A nanobody against an Acidimicrobiales RNA pyrophosphohydrolase

The surface that this nanobody (VHH) covers on an RNA pyrophosphohydrolase from Acidimicrobiales is made largely of loops, with a few strand and helix residues among them. It includes an acidic cluster of glutamates and a glycine-rich loop that presents a leucine and an arginine. All structures and effects on binding described here are computed, not measured.

Target sequence: MIPACCQLGTLDNVAATFRAGVIIVVEHSDGSVLSCERGDIAGAWQLPQGGIDEGETPVAAAWRELEEETGLTSAEVQLSACSDDWTLYELPQGHGLGRHLGQAHRWFRFVVTHDSIQPTVDGNEFVNWSWMRPSDLVDVVAEFRRAGYEAMLLNDDGWHDV

Starting nanobody sequence: QVQLQESGGGLVQAGGSLRLSCAASAAIFRNYNMGWYRQAPGKERAAAAAADVDGYTRAADSVKGRFTISRDNAKNTVYLQMNSLKPEDTAVYYCAAESVKNPGFYYWGQGTQVTVSS

Modelled complex:
Amino acid sequence: MIPACCQLGTLDNVAATFRAGVIIVVEHSDGSVLSCERGDIAGAWQLPQGGIDEGETPVAAAWRELEEETGLTSAEVQLSACSDDWTLYELPQGHGLGRHLGQAHRWFRFVVTHDSIQPTVDGNEFVNWSWMRPSDLVDVVAEFRRAGYEAMLLNDDGWHDV
Amino acid sequence: QVQLQESGGGLVQAGGSLRLSCAASAAIFRNYNMGWYRQAPGKERAAAAAADVDGYTRAADSVKGRFTISRDNAKNTVYLQMNSLKPEDTAVYYCAAESVKNPGFYYWGQGTQVTVSS
């Protein structure tokens, strides 16, 4: 059976008010996750994330966003799991310059193939990276992201092994 | 450095037209909602028009029907066509790019002056 994360989803119903994207979890062998510090707000940490392009499967978007945000590829990580469903949040500024009230994400978990990998952040939106315990990341992530992070990082429910 | 380069501002008579352009680096264009803000003398900077990553457009009520935003993804450029200009449109116009993946993260242009004479 093909996992839901590997199928082209039904984006029309969700994307009417929410932008469809992916969130990337890279796990170190010690259980910590690769976290990125925002360049606009010191001390604001989050996971890499990005949108799903037209015609792109969620899993394809996850690999593309992983490389774009961290420089990591299948040479450094292996896909291990994906979320069964979407997580959603509304944006605190409302629409901003976009048309959506919020974002909807599928989650993808990758495990490192060795402990010495060296991520590369873009130096613009993300200015640092660090391995963080999931609970520490949940405590520092922006409030509007926190419920999804708690559900996906502090709980095994909702993941489908690949 | 990531930059937004505006052009097209200037002095124009009421009822006239101007077209603003903003060239953005390819690195940010695909993942950013684009827009134009303006700041009139003594006022707060306010959004005038927006074009999201998929090309959906919005405009402030005060400029609907007169201003049209468009984006050309092949040229990494966003345009603001301003028609039927009024003295109230006099402002510094700023190109802006808002990250869709990191909402609230903005890049700003330097601003271009638009002056509409009566």
């Amino acid at each position: 059976m093909i996992p839901a994360c590997c199928q082209l989803g039904t984006l029309d119903n969700v994307a009417a008010t929410f932008r469809a994207g992916v969130i990337i979890v890279v796990e170190h062998s010690d259980g910590s996750v690769l976290s990125c510090e925002r360049g606009d707000i010191a001390g604001a940490w989050q996971l890499p994330q990005g949108g799903i392009d037209e015609g792109e499967t969620p899993v394809a978007a996850a690999w593309r966003e992983l490389e774009e945000e961290t420089g990591l590829t299948s040479a450094e990580v292996q896909l291990s799991a994906c979320s069964d469903d979407w997580t959603l949040y509304e944006l605190p500024q409302g629409h901003g310059l976009g048309r959506h009230l919020g974002q909807a994400h599928r989650w993808f978990r990758f495990v490192v193939t060795h402990d010495s990998i060296q991520p590369t952040v873009d130096g613009n939106e993300f200015v640092n990276w660090s391995w963080m315990r999931p609970s520490d990341l949940v405590d520092v992530v922006a409030e509007f992201r926190r419920a999804g992070y708690e559900a996906m990082l502090l709980n095994d429910d909702g993941w489908h092994d690949v | 450095q990531v930059q937004l380069q505006e052009s097209g501002g200037g002095l124009v008579q009421a009822g006239g037209s101007l077209r603003l352009s903003c060239a953005a680096s390819a690195a940010i264009f695909r993942n950013y909602n684009m827009g134009w803000y303006r700041q009139a003398p003594g006022k707060e900077r306010a959004a005038a028009a927006a074009a999201d990553v998929d090309g959906y457009t919005r405009a402030a009520d005060s400029v609907k029907g007169r201003f049209t935003i468009s984006r050309d993804n092949a040229k990494n450029t966003v345009y603001l066509q301003m028609n039927s200009l009024k003295p109230e449109d006099t402002a510094v116009y700023y190109c802006a790019a808002e990250s869709v993946k990191n909402p609230g993260f903005y890049y700003w242009g330097q601003g271009t002056q638009v002056t509409v004479s009566s």

Residues are numbered sequentially along each chain, not by an antibody scheme. Each variant is made from, and compared with, the working design, meaning the best design up to that point.

The Phe105→Leu mutation replaces a ring in the binder's CDR3 that rests against target Gly39, Asp40 and Glu125. Predicted binding strength for this variant seems higher than for the starting design, and the mutation is kept. The leucine meets target Arg38, Asp40 and Glu125, while binder Tyr106 and Tyr107 gain hydrogen bonds to the target backbone and binder Lys101 reaches target Gly50. The smaller side chain may let the surrounding loop settle closer.

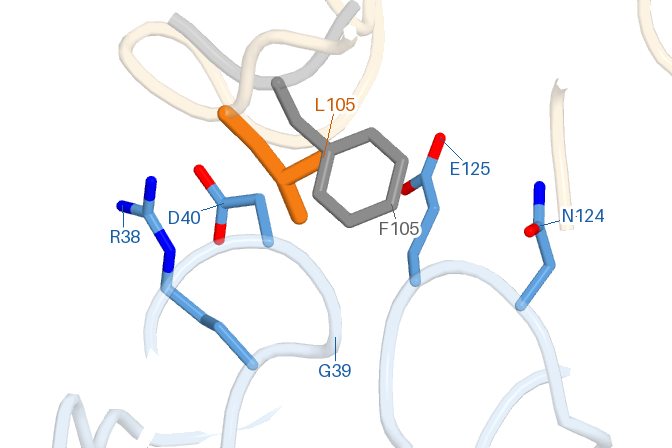
Phe105→Leu beside target Arg38, Gly39, Asp40 and Glu125, with the old side chain gray, the new one orange and target residues blue. Dashes in these pictures mark polar contacts in a single prediction; the text counts only contacts that most of the models share.

Ala96→Met lengthens a residue at the base of CDR3 that only grazes target Leu97. In the model, the variant looks like a worse binder than the working design. The methionine does contact Leu97, but binder Tyr106 loses its hold on target Gly96 and Leu97, and binder Asn33 leaves target Gly98. The added bulk probably displaces neighbours already fitted around this loop.

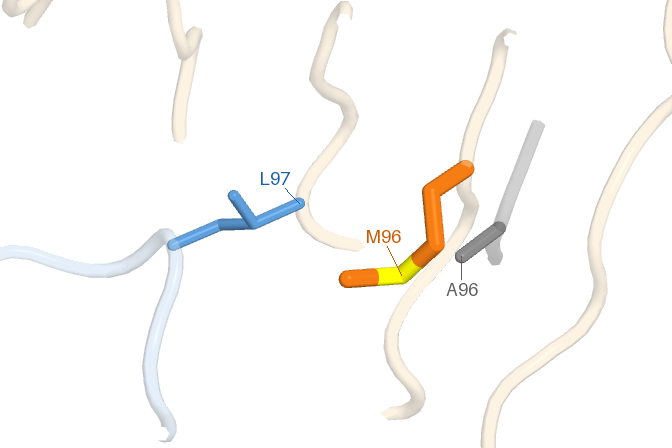
Ala96→Met with target Leu97.

Gly35→Ser adds a small polar side chain at a CDR1 position that also lies just within reach of target Leu97. The binder with this mutation is predicted to underperform the working design. The serine finds no stable partner, and Leu97 loses binder Asn33 and Tyr37 while gaining Ala47 and Arg58. This suggests that glycine leaves room the target leucine needs.

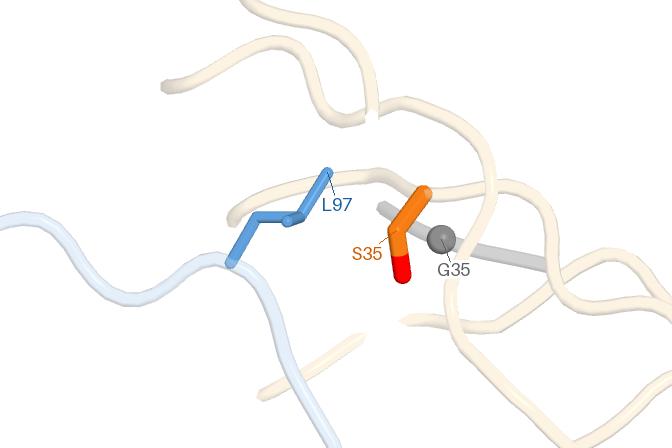
Gly35→Ser with target Leu97.

Ser99→Asn alters a CDR3 residue that hydrogen-bonds to target Glu125. Against the working design, it is predicted to leave the nanobody a far poorer binder. The asparagine merely brushes target Arg38 and Asp40, the pose shifts, and Glu125 exchanges binder Tyr32 for Asn31 and Lys101. The larger amide apparently cannot fit where the short hydroxyl makes its bond.

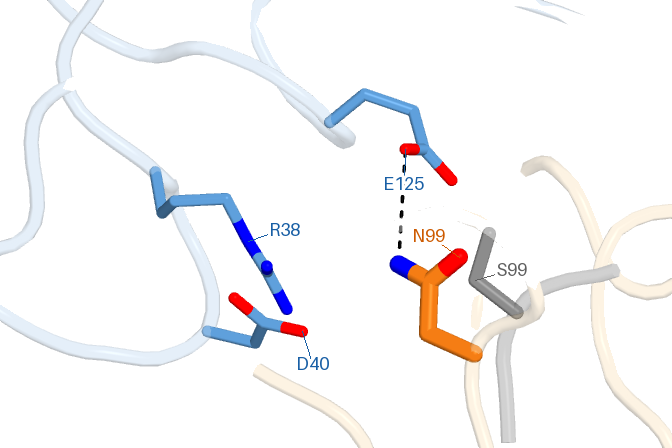
Ser99→Asn near target Arg38, Asp40 and Glu125.

Arg58→Leu removes a CDR2 side chain that lies against target Leu11 and hydrogen-bonds to the backbone of target Asp12, Gly96 and Gly98. The computed result is probably a worse binder. The leucine touches only Gly98. Arginine can donate hydrogen bonds to several carbonyls at once, so the likely cost is a bridge between two target loops that a hydrocarbon cannot supply.

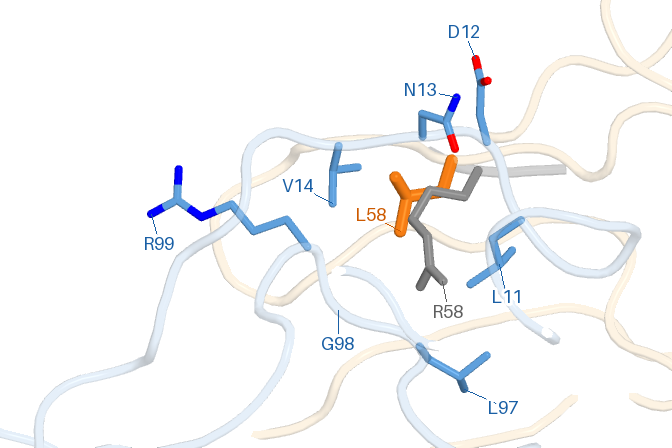
Arg58→Leu among target Leu11, Asp12, Leu97 and Gly98.

Gly104→Gln places a side chain on a CDR3 residue whose backbone hydrogen-bonds to target Arg38. Modelled binding strength seems higher than for the working design, and the mutation is carried forward. The backbone bond persists and the glutamine lies against target Pro92 and Phe144, although binder Tyr107 loses its bond to target Asn124. Covering this nonpolar patch plausibly outweighs that loss.

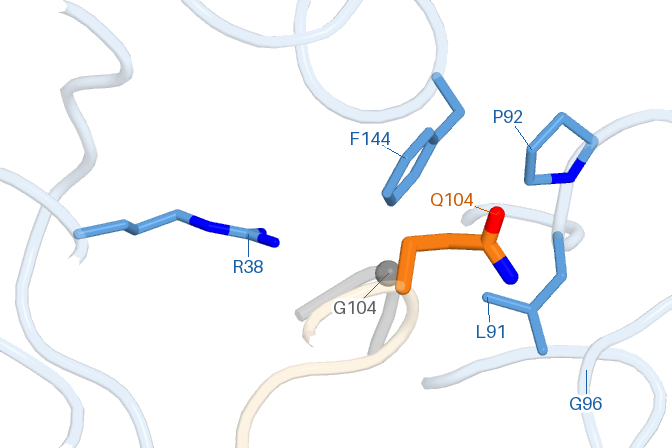
Gly104→Gln with target Arg38, Pro92 and Phe144.

Tyr106→Phe takes the hydroxyl from a CDR3 ring that sits against target Leu97. In the prediction, the variant looks like neither a better nor a worse binder than the working design, so tyrosine stays. Phenylalanine makes the same contact, which suggests that the ring is the useful part.

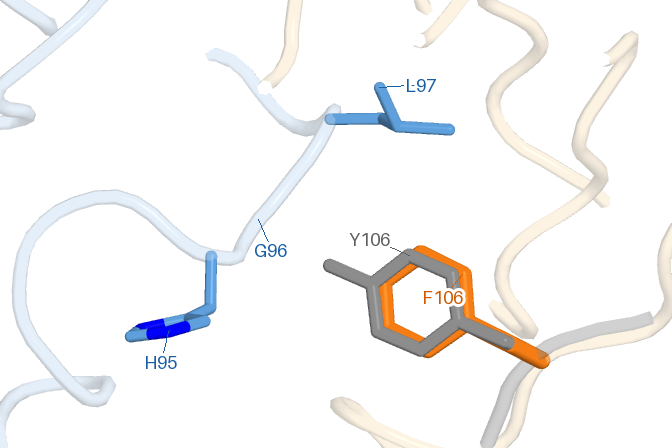
Tyr106→Phe beside target His95, Gly96 and Leu97.

Pro103→Trp replaces a CDR3 proline that contacts target Leu91 and Gln103 and hydrogen-bonds through its backbone to target Arg145. This binder is expected to underperform the working design by a wide margin. The tryptophan meets target Leu91, Pro92 and Phe144, and its backbone bonds to target Arg38 instead. Farther away, packing against target Leu11 and Gly98 is reduced. The compact, rigid proline may set a loop shape on which these distant contacts depend.

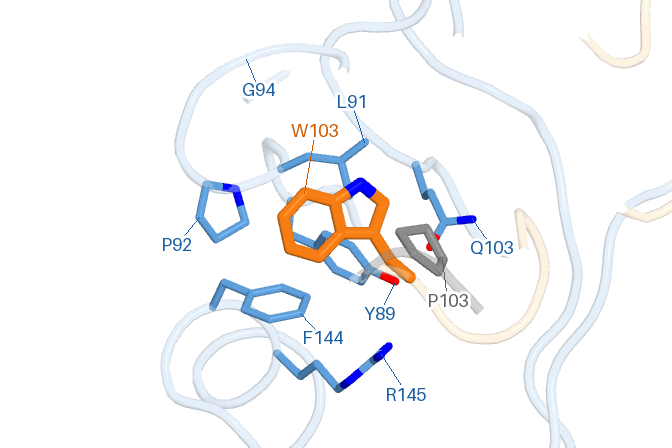
Pro103→Trp among target Leu91, Pro92, Gln103, Phe144 and Arg145.

Tyr32→Arg puts a positive charge in CDR1, where the tyrosine both touches and hydrogen-bonds to target Glu125. Against the working design, the mutation is predicted to give a poorer binder. A salt bridge to Glu125 forms, but binder Arg58 and Ala59 lose bonds to the backbone of target Asp12, and binder Ala47 leaves target Leu11. Accommodating the charge pair may pull on another part of the interface.

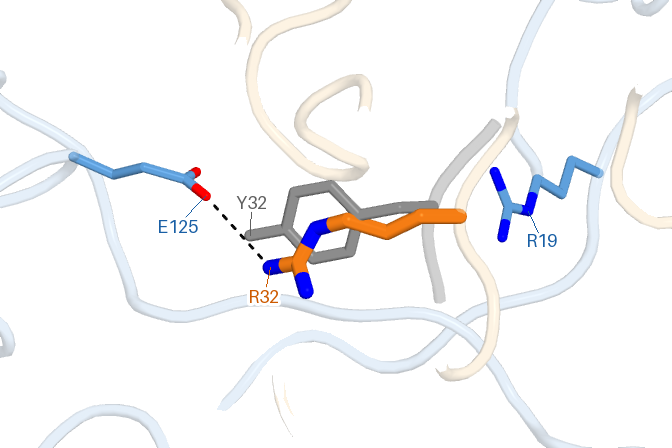
Tyr32→Arg with target Arg19 and Glu125, the old binder superimposed on the new pose.

Ser99→Arg exchanges the binder's short hydrogen-bond partner for target Glu125 for a long, charged side chain. The prediction points to a much worse binder. The arginine lies along target Asp40 and Glu125 and bonds to target Asn124, but the pose shifts, contacts with target Leu11 disappear, and binder Tyr32 loses its bond to Glu125. As with asparagine, size is the likely difficulty.

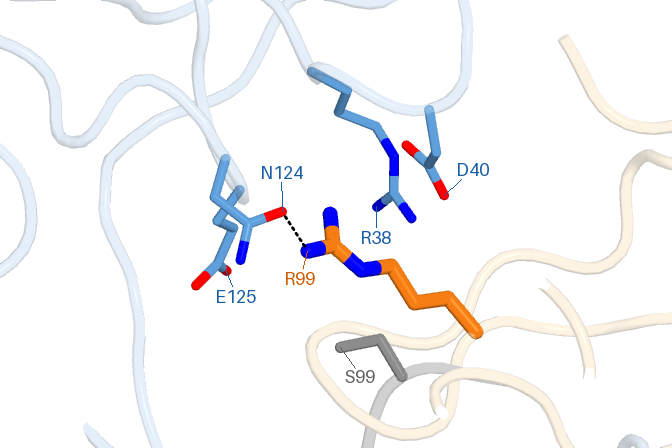
Ser99→Arg near target Arg38, Asp40, Asn124 and Glu125.

Tyr107→Trp enlarges a CDR3 ring that makes only glancing contact with target Asn124 and Glu125. Computed binding strength seems higher than for the working design, and the mutation is adopted. The tryptophan covers target Gly39, Asp40 and Asn124, while binder Arg58 and Lys101 add contacts with target Val14 and Glu69, respectively. The broader indole probably spans a gap that tyrosine leaves open.

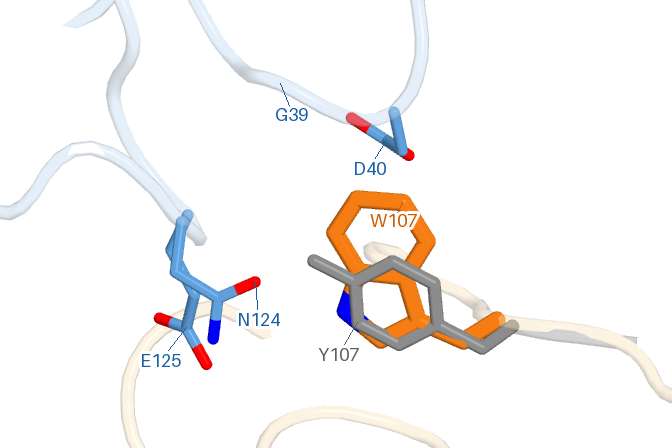
Tyr107→Trp beside target Gly39, Asp40, Asn124 and Glu125.

Tyr32→Val puts a small nonpolar residue in place of the CDR1 ring that bonds to target Glu125. As modelled, the variant looks no better and no worse a binder than the working design, and is not kept. Valine has no lasting target contact. Binder Val2 and Ile28 reach target Asn124, while binder Lys101 loses some packing. These changes may offset one another, and the tyrosine's hydrogen bond appears dispensable.

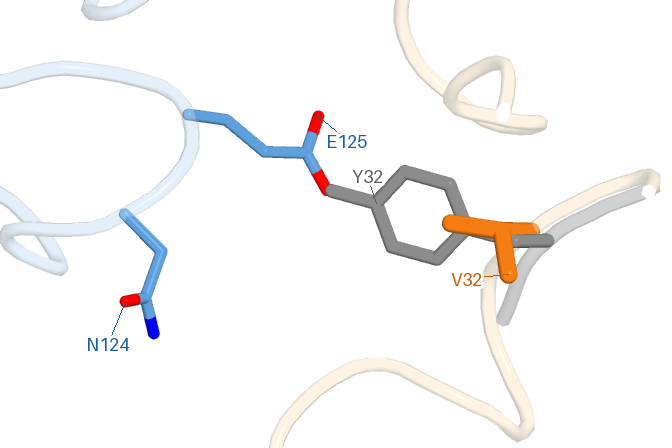
Tyr32→Val with target Asn124 and Glu125.

Gly35→Leu introduces a hydrophobic side chain where the binder's glycine scarcely meets target Leu97. The resulting binder is predicted to fall far short of the working design. The new leucine only skims target Gly96 and Leu97, the pose shifts, and binder Asn33 and Tyr37 again lose Leu97. Since polar and nonpolar substitutions disturb the same contacts, and the larger costs more, crowding is the likely cause.

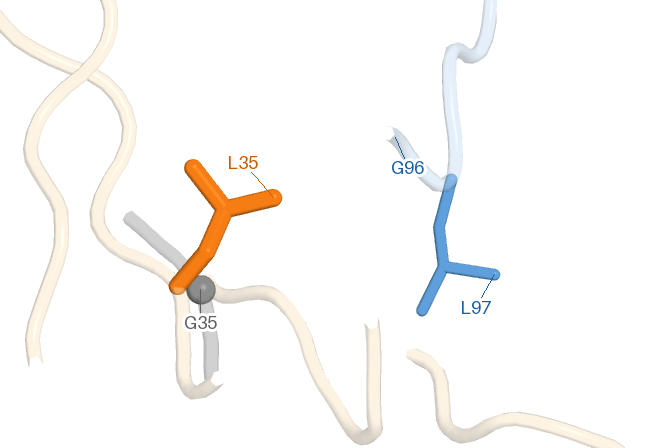
Gly35→Leu with target Gly96 and Leu97.

Asp52→Glu adds a methylene to a CDR2 residue that touches target Gly98 and forms a salt bridge with target Arg99. Against the working design, it is predicted to leave the nanobody a much poorer binder. The glutamate keeps both interactions and adds a bond to the backbone of that arginine. However, binder Asn33 loses Gly98, and binder Arg58 loses its bond to target Asp12 and its contact with target Val14. The longer acid may preserve the salt bridge only by moving its neighbours out of register.

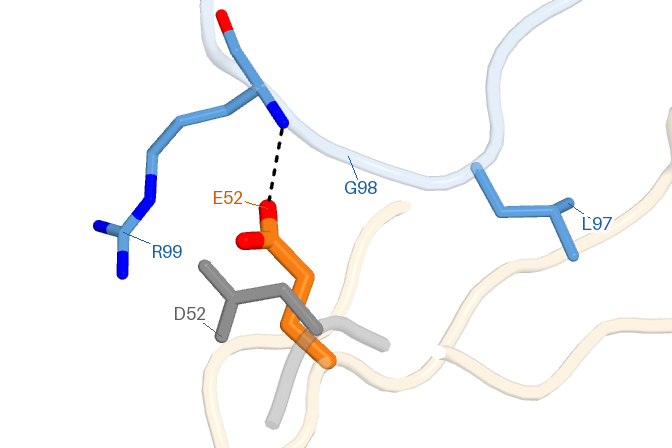
Asp52→Glu beside target Leu97, Gly98 and Arg99.

Ser99→Arg is tried again, now alongside binder Trp107, with the serine still hydrogen-bonded to target Glu125. By computation, this is probably a far worse binder than the working design. Here the arginine forms a salt bridge with Glu125, but binder Tyr32 loses that residue and binder Ala59 loses a bond to target Asp12. Complementary charge does not appear to compensate for extra bulk.

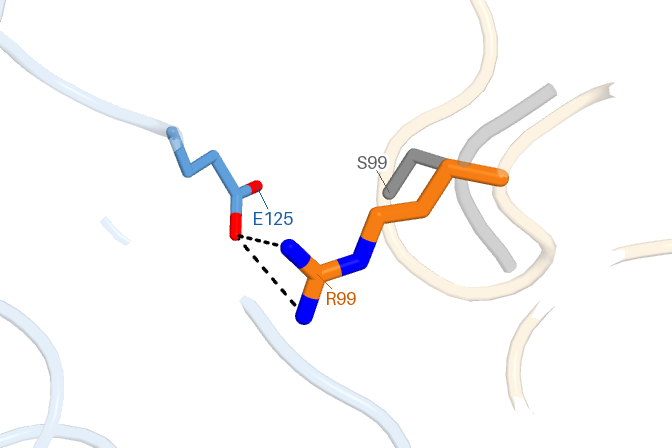
Ser99→Arg with target Glu125.

The best design overall is Gly104→Gln/Phe105→Leu/Tyr107→Trp. It is predicted to bind far better than the starting nanobody, and its interface is modelled with confidence.

Final sequence: QVQLQESGGGLVQAGGSLRLSCAASAAIFRNYNMGWYRQAPGKERAAAAAADVDGYTRAADSVKGRFTISRDNAKNTVYLQMNSLKPEDTAVYYCAAESVKNPQLYWWGQGTQVTVSS

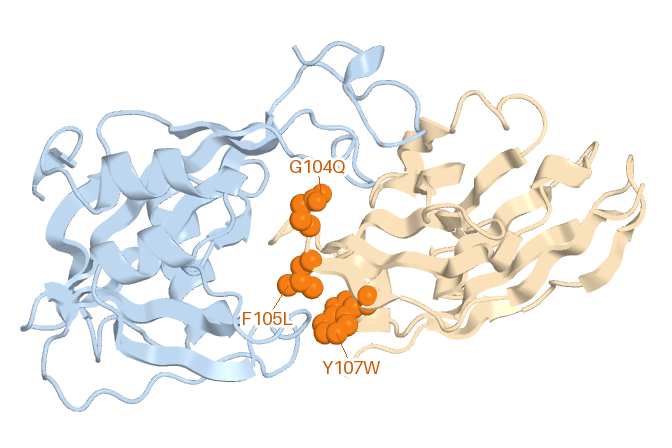
The whole final complex, with the target pale blue, the binder pale orange and the side chains of Gly104→Gln/Phe105→Leu/Tyr107→Trp as orange spheres.

For this target, the predictions favor a binder whose CDR3 places Lys101 among target Glu65, Glu68 and Glu69, although no variant tests that lysine. Around it, they favor a small hydrogen-bonding serine at binder position 99 and a compact proline at 103. The gains lie just beyond: glutamine at 104 against target Pro92 and Phe144, leucine at 105 against target Arg38, Asp40 and Glu125, and a broad aromatic ring at 107 over target Gly39, Asp40 and Asn124.

At the target's glycine-rich loop, the predictions favor preserving the fit. Target Leu97 is best accommodated by binder Asn33, Tyr37 and either tyrosine or phenylalanine at 106, with binder Gly35 and Ala96 leaving room. A short acid at binder position 52 pairs with target Arg99, and arginine at 58 ties this loop to the one carrying target Asp12. Binder position 32 accepts valine but disfavors arginine. The changes to avoid are added bulk at binder positions 35, 52, 96, 99 and 103, and loss of the hydrogen-bond donors at 58. A new local contact, even a salt bridge, often comes with poorer predicted binding when established contacts elsewhere give way.